# Mutating a nanobody against an ATP synthase assembly factor

The target is ATP synthase mitochondrial F1 complex assembly factor 1 from *Euplotes crassus*.

Target sequence: MFLTKRAYKATCLPCRQFSFNYPCPRNLREIMKMSLIEIESPETVKTIWSTYHKERKNTICHVFSATQYQQFHQNLTYAPIFLYPMKKPGGHYNLVSQAQNKSILFTTLEEYRQNPGSASPYLILTMYNELLISKGLGLMRGDIFGNFQGDEATKLMHMCIDSYMNESMYQYAKRFNHEPDRFNIEGYTEMALAKQV

Starting nanobody, numbered sequentially along the chain: QVQLVESGGGLVQPGGRLRLSCAASGFFFRFLEVQWYRQSPGTERELVAAIILPLGTTDYGDSVKGRFTISRDNAKTTVYLEMNSLKPEDTATYYCSASNLWSRYWGRGTQVTVSS

Binding has not been measured, and every structure and outcome here is a computed prediction.

## 1. Mutant R30S/N100L

Is R30S/N100L a gain-of-affinity change? No, predicted affinity drops sharply.

In the starting binder, Arg30 of CDR1 grazes target Ile81, and Asn100 of CDR3 rests against target Gln98. The mutant removes a positive charge and swaps an amide for a hydrocarbon. It cannot be placed reliably on the target, so no new contacts explain the loss. The starting design is kept.

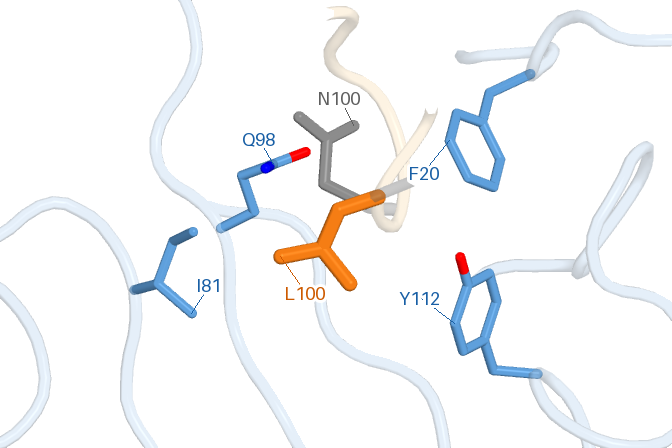
N100L near target Phe20, Ile81, Gln98 and Tyr112, with the old side chain gray, the new one orange and target residues blue. Each close-up shows one of several predicted models, with close polar atoms joined by dashes; only those that persist from model to model count as bonds in the text.

## 2. Mutant E33G/N100L

What happens to binding if E33G/N100L is introduced? Predicted binding decreases greatly.

The binder's Glu33, in CDR1, lies against target Tyr112 and forms a salt bridge with target Arg113. Glycine removes that side chain, while leucine again replaces the amide beside target Gln98. No dependable pose emerges, and the two effects cannot be separated.

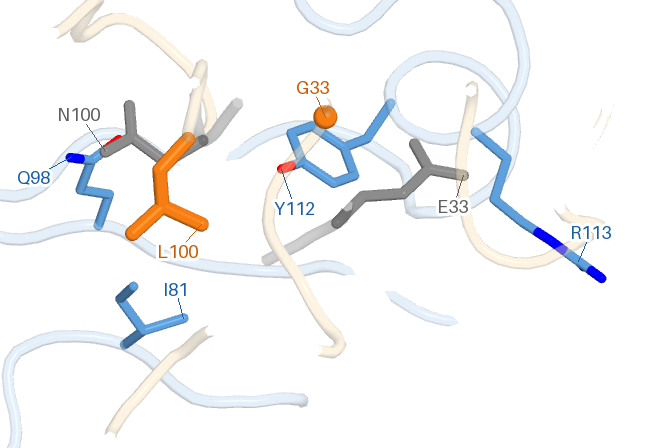
N100L and E33G with target Ile81, Gln98, Tyr112 and Arg113.

## 3. Mutant F29S/N100L

How does predicted affinity change with F29S/N100L? It falls.

Binder residue 29, in CDR1, only brushes target Asn177 as either phenylalanine or serine, and Leu100 meets target Gln98 as asparagine does. The differences lie elsewhere. The binder's Leu101 leaves target Leu105, and its Trp102 trades target Phe18 and Gln100 for Thr107 and the Ala119 backbone. This CDR3 rearrangement may cost more than it returns.

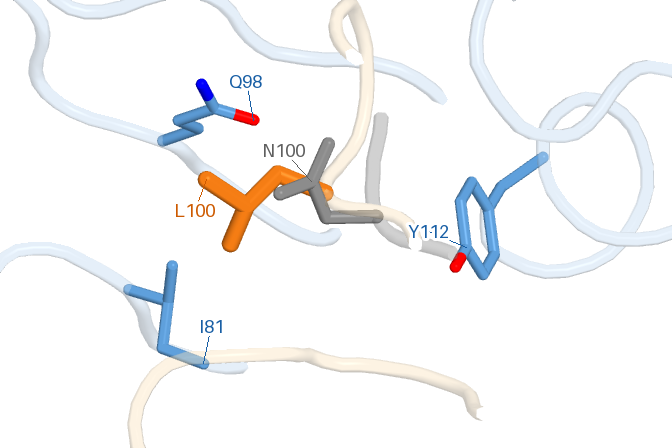
N100L with target Ile81, Gln98 and Tyr112.

## 4. Mutant L32Y/P54Y

Is L32Y/P54Y harmful or helpful to the complex? It is predicted to be very harmful.

Leu32 in the binder's CDR1 nestles against target Val96 and Tyr112, while Pro54 in CDR2 sits on target Phe176. Each becomes a larger aromatic residue with a polar tip. Crowding of these nonpolar contacts is plausible, but the mutant has no trustworthy pose to confirm it.

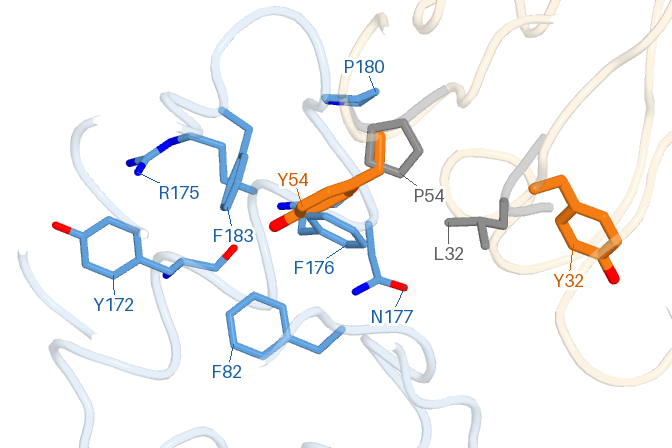
P54Y and L32Y laid onto the earlier design's pose, with target residues including Phe176, Pro180 and Phe183.

## 5. Mutant R30K/L32S

Does R30K/L32S hurt binding? Yes, predicted binding suffers badly.

Lysine preserves the charge at binder position 30, but serine is too small and polar to reproduce leucine's packing against target Val96 and Tyr112. That makes L32S the likelier culprit, although the mutations come together and the complex cannot be modelled with confidence.

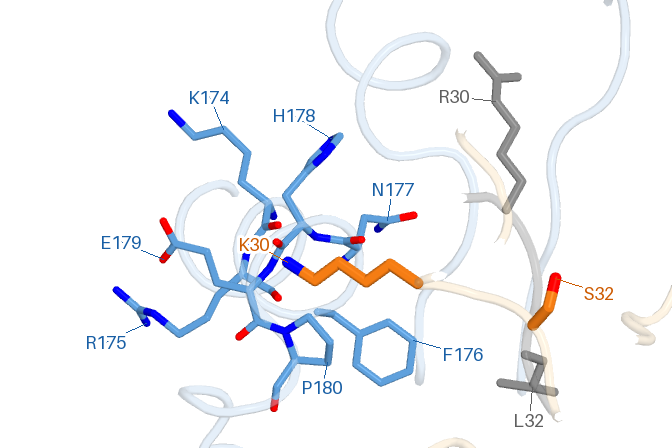
L32S and R30K laid onto the earlier design's pose, with target residues Lys174 through Pro180.

## 6. Mutant L55H/S103K

Does L55H/S103K bind more tightly or more loosely than the best design so far? Much more loosely, by prediction.

In the binder's CDR2, His55 keeps leucine's contact with target Ile185 but presents a polar ring to a hydrocarbon. In CDR3, Lys103 loses serine's faint contacts with target Ser19 and Gly117. Binder Arg72 also stops packing against target Asp181. A poor chemical match at position 55 may contribute, since keeping a contact need not preserve its quality.

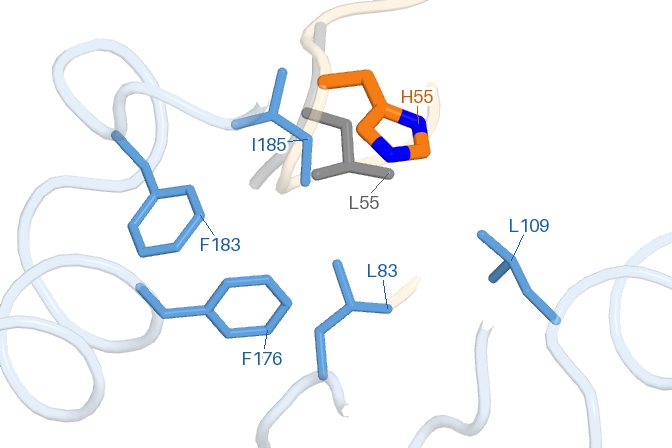
L55H with target Leu83, Leu109, Phe176, Phe183 and Ile185.

## 7. Mutant F28V/S103T

Does F28V/S103T bring a gain in affinity? No, it reduces predicted affinity.

Binder position 28, in CDR1, has no lasting target contact before or after. Threonine adds a methyl branch at binder position 103 and loses the light touch on target Ser19 and Gly117. The salt bridge from binder Glu33 to target Arg113 also disappears, so the effect may be indirect.

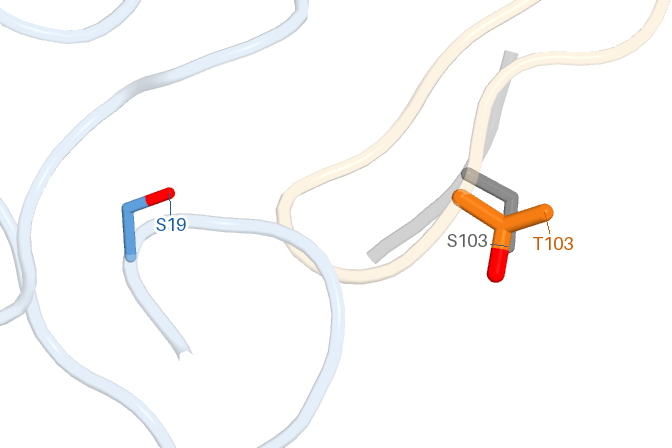
S103T with target Ser19.

## 8. Mutant R30F/L32M

What happens to binding with R30F/L32M? Computed binding decreases steeply.

Phenylalanine replaces the binder's charged Arg30 near target Ile81. Methionine keeps position 32 hydrophobic, but is longer and more flexible than the leucine that meets target Val96 and Tyr112. No reliable pose results. Hydrophobicity alone may be insufficient at position 32, though R30F could also be responsible.

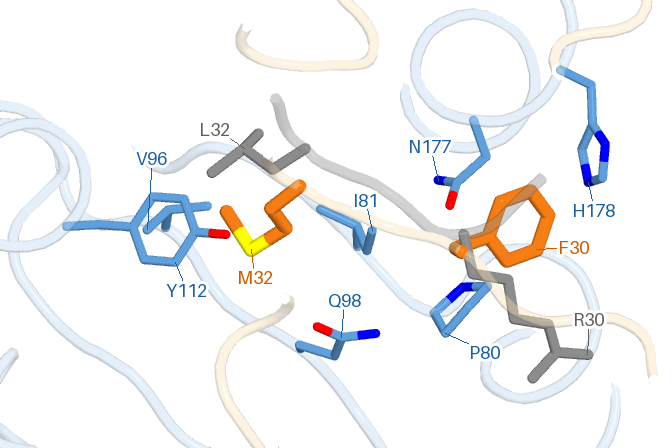
R30F and L32M with target residues including Ile81, Val96, Tyr112 and Asn177.

## 9. Mutant L32V/N100Q

How does predicted affinity respond to L32V/N100Q? It falls a long way.

Both mutations look mild. Valine shortens the binder side chain facing target Val96 and Tyr112, and glutamine lengthens the amide facing target Gln98. Yet the mutant finds no convincing placement, suggesting that reach and shape matter at one or both sites.

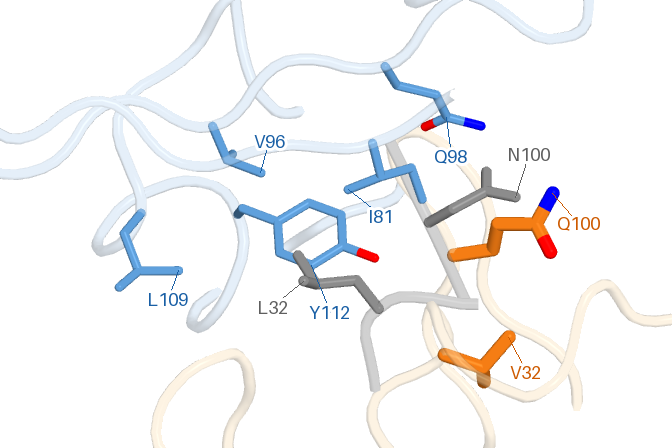
N100Q and L32V with target Ile81, Val96, Gln98, Leu109 and Tyr112.

## 10. Mutant F28Y/P54G

Is F28Y/P54G harmful or helpful? Neither; it is predicted to be roughly neutral.

The binder's Tyr28, like phenylalanine, finds no steady partner. Gly54 exchanges proline's packing on target Phe176 for glancing contacts with Phe176, Pro180 and Phe183, and the pose shifts. The proline ring therefore seems dispensable in this pairing. The starting design remains the best so far.

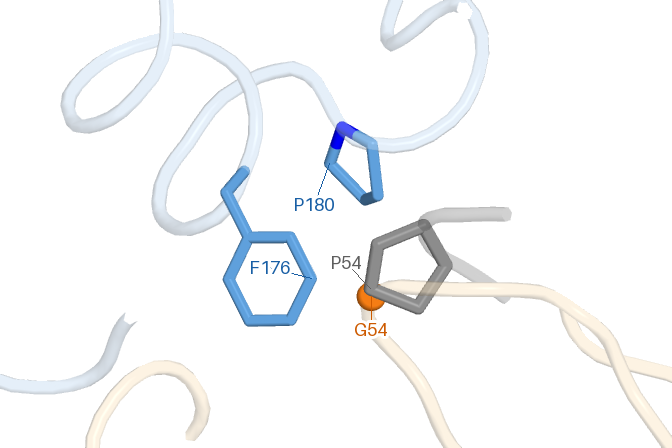
P54G with target Phe176 and Pro180.

## 11. Mutant F29W/L32F

Does F29W/L32F hurt binding? Yes, it weakens predicted binding.

Both larger side chains reach more surface. Binder Trp29 presses on target Asn177 and His178, where phenylalanine only skims Asn177, and binder Phe32 adds target Leu109 to Val96 and Tyr112. However, the pose shifts: binder Ser99 loses its backbone hydrogen bond to target Tyr112, and binder Glu33 switches its salt bridge from target Arg113 to Arg6. The added bulk may gain local packing at the expense of the overall fit.

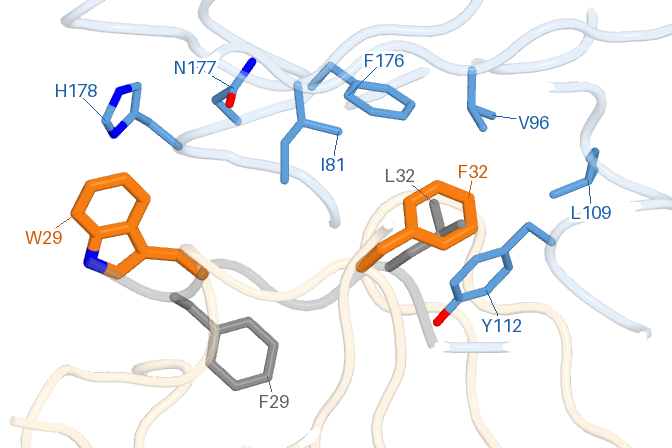
L32F and F29W with target residues including Val96, Leu109, Tyr112, Asn177 and His178.

## 12. Mutant L53I/S103Q

Does L53I/S103Q bind more tightly or more loosely than the best design so far? It is predicted to bind more tightly.

In the binder's CDR2, Ile53 settles against target Pro180, which leucine only grazes. Gln103 lightly touches target Gln98, Gln100 and Gly117, where serine brushes Ser19 and Gly117. In the framework, Asn74 gains packing and a hydrogen bond with target Asp181 as Arg72 loses its packing there.

Branching closer to the backbone may suit the target's proline ring, though neither mutation is tested alone. Both are carried forward.

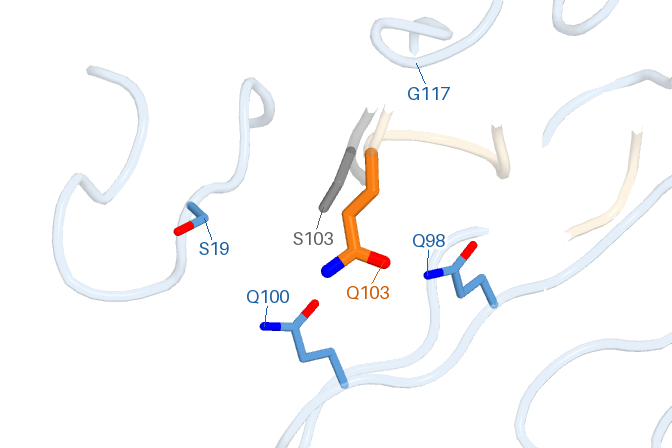
S103Q with target Ser19, Gln98, Gln100 and Gly117.

## 13. Mutant S99I/L101I

Is S99I/L101I a gain-of-affinity change? No, predicted affinity is greatly reduced.

The binder's Ser99 hydrogen-bonds to target Tyr112 through both backbone and side chain. Its Leu101 fits among target Val96, Ser97, Gln98, Leu105, Thr107 and Tyr112. The isoleucines remove the serine hydroxyl and move the leucine's branch point. Either could disrupt this closely fitted part of CDR3, but the mutant's pose is too uncertain to say how.

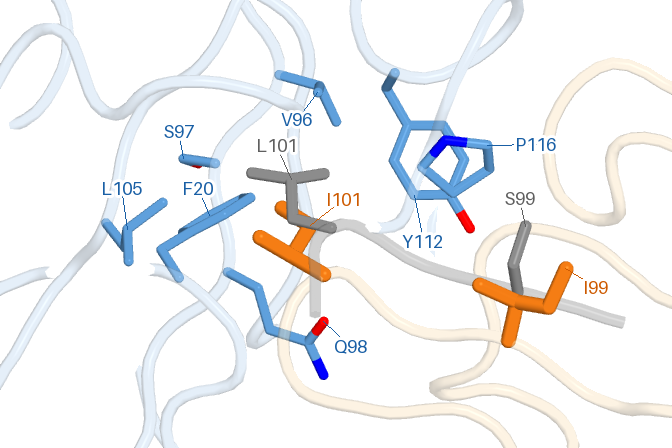
L101I and S99I with target residues including Val96, Gln98, Leu105, Tyr112 and Pro116.

## 14. Mutant L32Y/A50I

What happens to binding when L32Y/A50I is introduced? Predicted binding decreases severely.

Binder Leu32 now contacts target Val96, Tyr112 and Phe176, while Ala50 in CDR2 just reaches target Arg113. Enlarging both leaves no credible pose. Every mutant that replaces Leu32 fares worse, which suggests a preference for leucine's shape, although each also carries a second mutation.

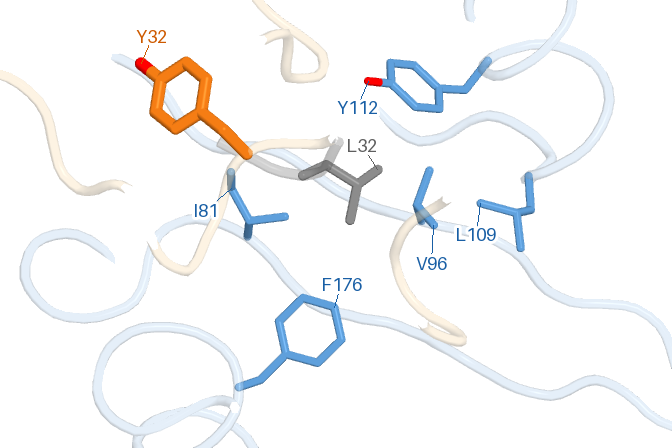
L32Y laid onto the earlier design's pose, with target Ile81, Val96, Leu109, Tyr112 and Phe176.

## 15. Mutant E33G/T58I

How does predicted affinity change with E33G/T58I? It rises.

Binder Gly33 gives up glutamate's packing on target Tyr112 and its salt bridge to Arg113, but makes a backbone hydrogen bond to Tyr112. The binder's Asp59 takes over the salt bridge, and its Gln35 gains contact with target Pro116. Ile58, in CDR2, loses threonine's slight touch on target Arg113 and has no steady partner.

Glycine may let the backbone approach while another acid serves the arginine. E33G fares badly alongside N100L in mutant 2, so its value appears to depend on context. E33G and T58I are both carried forward.

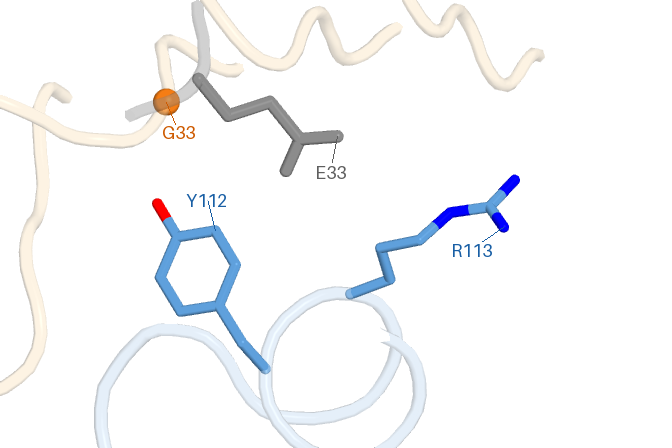
E33G with target Tyr112 and Arg113.

## 16. Mutant G33R/R104E

Is G33R/R104E harmful or helpful? Very harmful, according to the prediction.

Binder Arg33 keeps the backbone bond to target Tyr112, adds packing on Tyr112 and Pro116, and hydrogen-bonds to the Arg113 backbone. In CDR3, Glu104 gives up arginine's contact with target Gly117 and only skims Ser19. The salt bridge from binder Arg72 to target Asp181 is also lost. A positive charge near target Arg113, the charge reversal at binder position 104, or both may outweigh the added contacts.

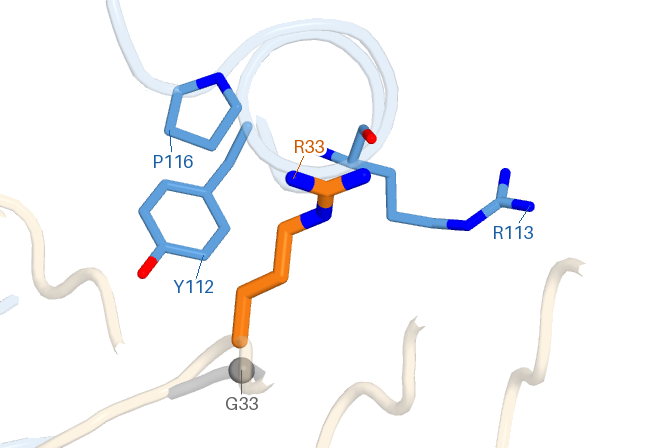
G33R with target Tyr112, Arg113 and Pro116.

## 17. Mutant L55F/D59F

Does L55F/D59F hurt binding? Yes, it is predicted to hurt a great deal.

Binder Phe55 retains leucine's contacts with target Leu83 and Ile185 but swaps Phe183 for Leu109. Binder Phe59 loses aspartate's salt bridge to target Arg113 and gains nothing steady in return. With binder Glu33 already gone, leaving that arginine without an acidic partner is a plausible cause, though the larger ring at position 55 may contribute.

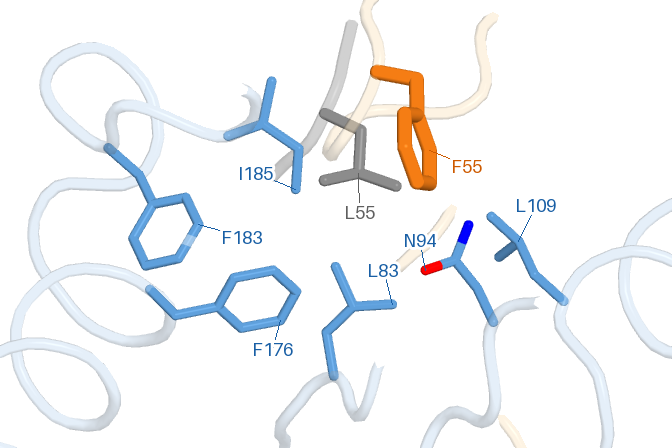
L55F with target residues including Leu83, Leu109, Phe183 and Ile185.

## 18. Mutant F29N/N100L

Does F29N/N100L bind more tightly or more loosely than the best design so far? More tightly, by prediction.

Binder Asn29 rests on target Pro180, whereas phenylalanine has no stable contact. Binder Leu100 keeps the contact with target Gln98, reaches the nonpolar Ile81 and forms a backbone-to-backbone hydrogen bond with Gly117. In the framework, Lys76 gains a salt bridge to target Asp181 as Asn74 loses its hydrogen bond there.

Leucine plausibly suits target Ile81, but N100L also appears in mutants 1 to 3, which all fare worse. Any benefit seems to depend on its partner or on the mutations already adopted. Both mutations are kept.

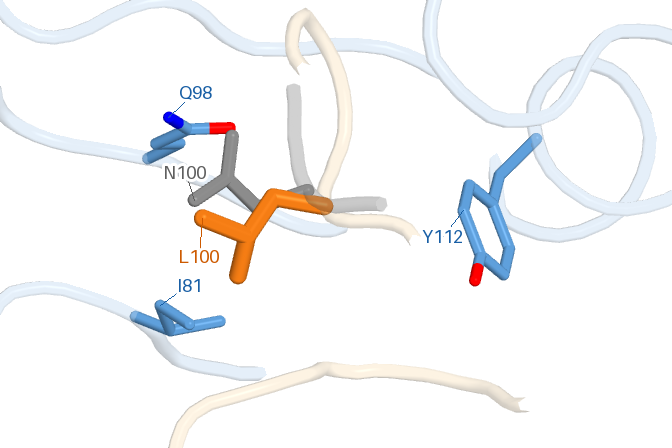
N100L with target Ile81, Gln98 and Tyr112.

## What this target wants from a binder

The best design overall carries F29N/E33G/L53I/T58I/N100L/S103Q. It is predicted to bind far better than the starting nanobody, and its interface is modelled with confidence.

Final sequence: QVQLVESGGGLVQPGGRLRLSCAASGFFNRFLGVQWYRQSPGTERELVAAIIIPLGTIDYGDSVKGRFTISRDNAKTTVYLEMNSLKPEDTATYYCSASLLWQRYWGRGTQVTVSS

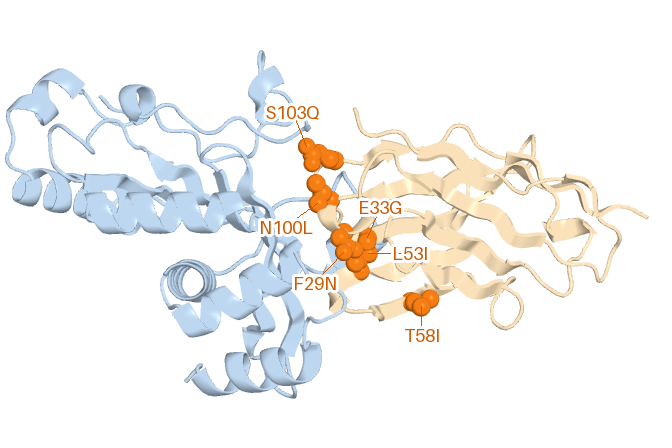
The whole final complex, with the target pale blue, the binder pale orange and side chains that differ from the start as orange spheres.

The predictions favor a binder that surrounds target Tyr112 with packing and hydrogen bonds. The binder's Leu32, Ile52 and Leu101 supply aliphatic surface, while its Gly33 backbone, Gln35 and Ser99 supply the bonds. In CDR3, hydrophobic Leu100, Leu101 and Trp102 cover the strands around target Gln98, and the loop's backbone pairs with target Gly117 to Ala119.

In CDR2, the favored side chains are aliphatic, with Ile53 against target Pro180 and Leu55 against target Leu109 and Ile185. Complementary charges complete the modelled interface: an acid for target Arg113, here binder Asp59, and the basic framework residues Arg72 and Lys76 for target Asp181.

The predictions argue against replacing the binder's Leu32 or Leu55, disturbing its Ser99 and Leu101 together, combining Arg33 with Glu104, or leaving target Arg113 without an acid. Because every mutant changes two residues, these preferences are inferences, and a mutation that fares poorly in one background can be worth retrying in another.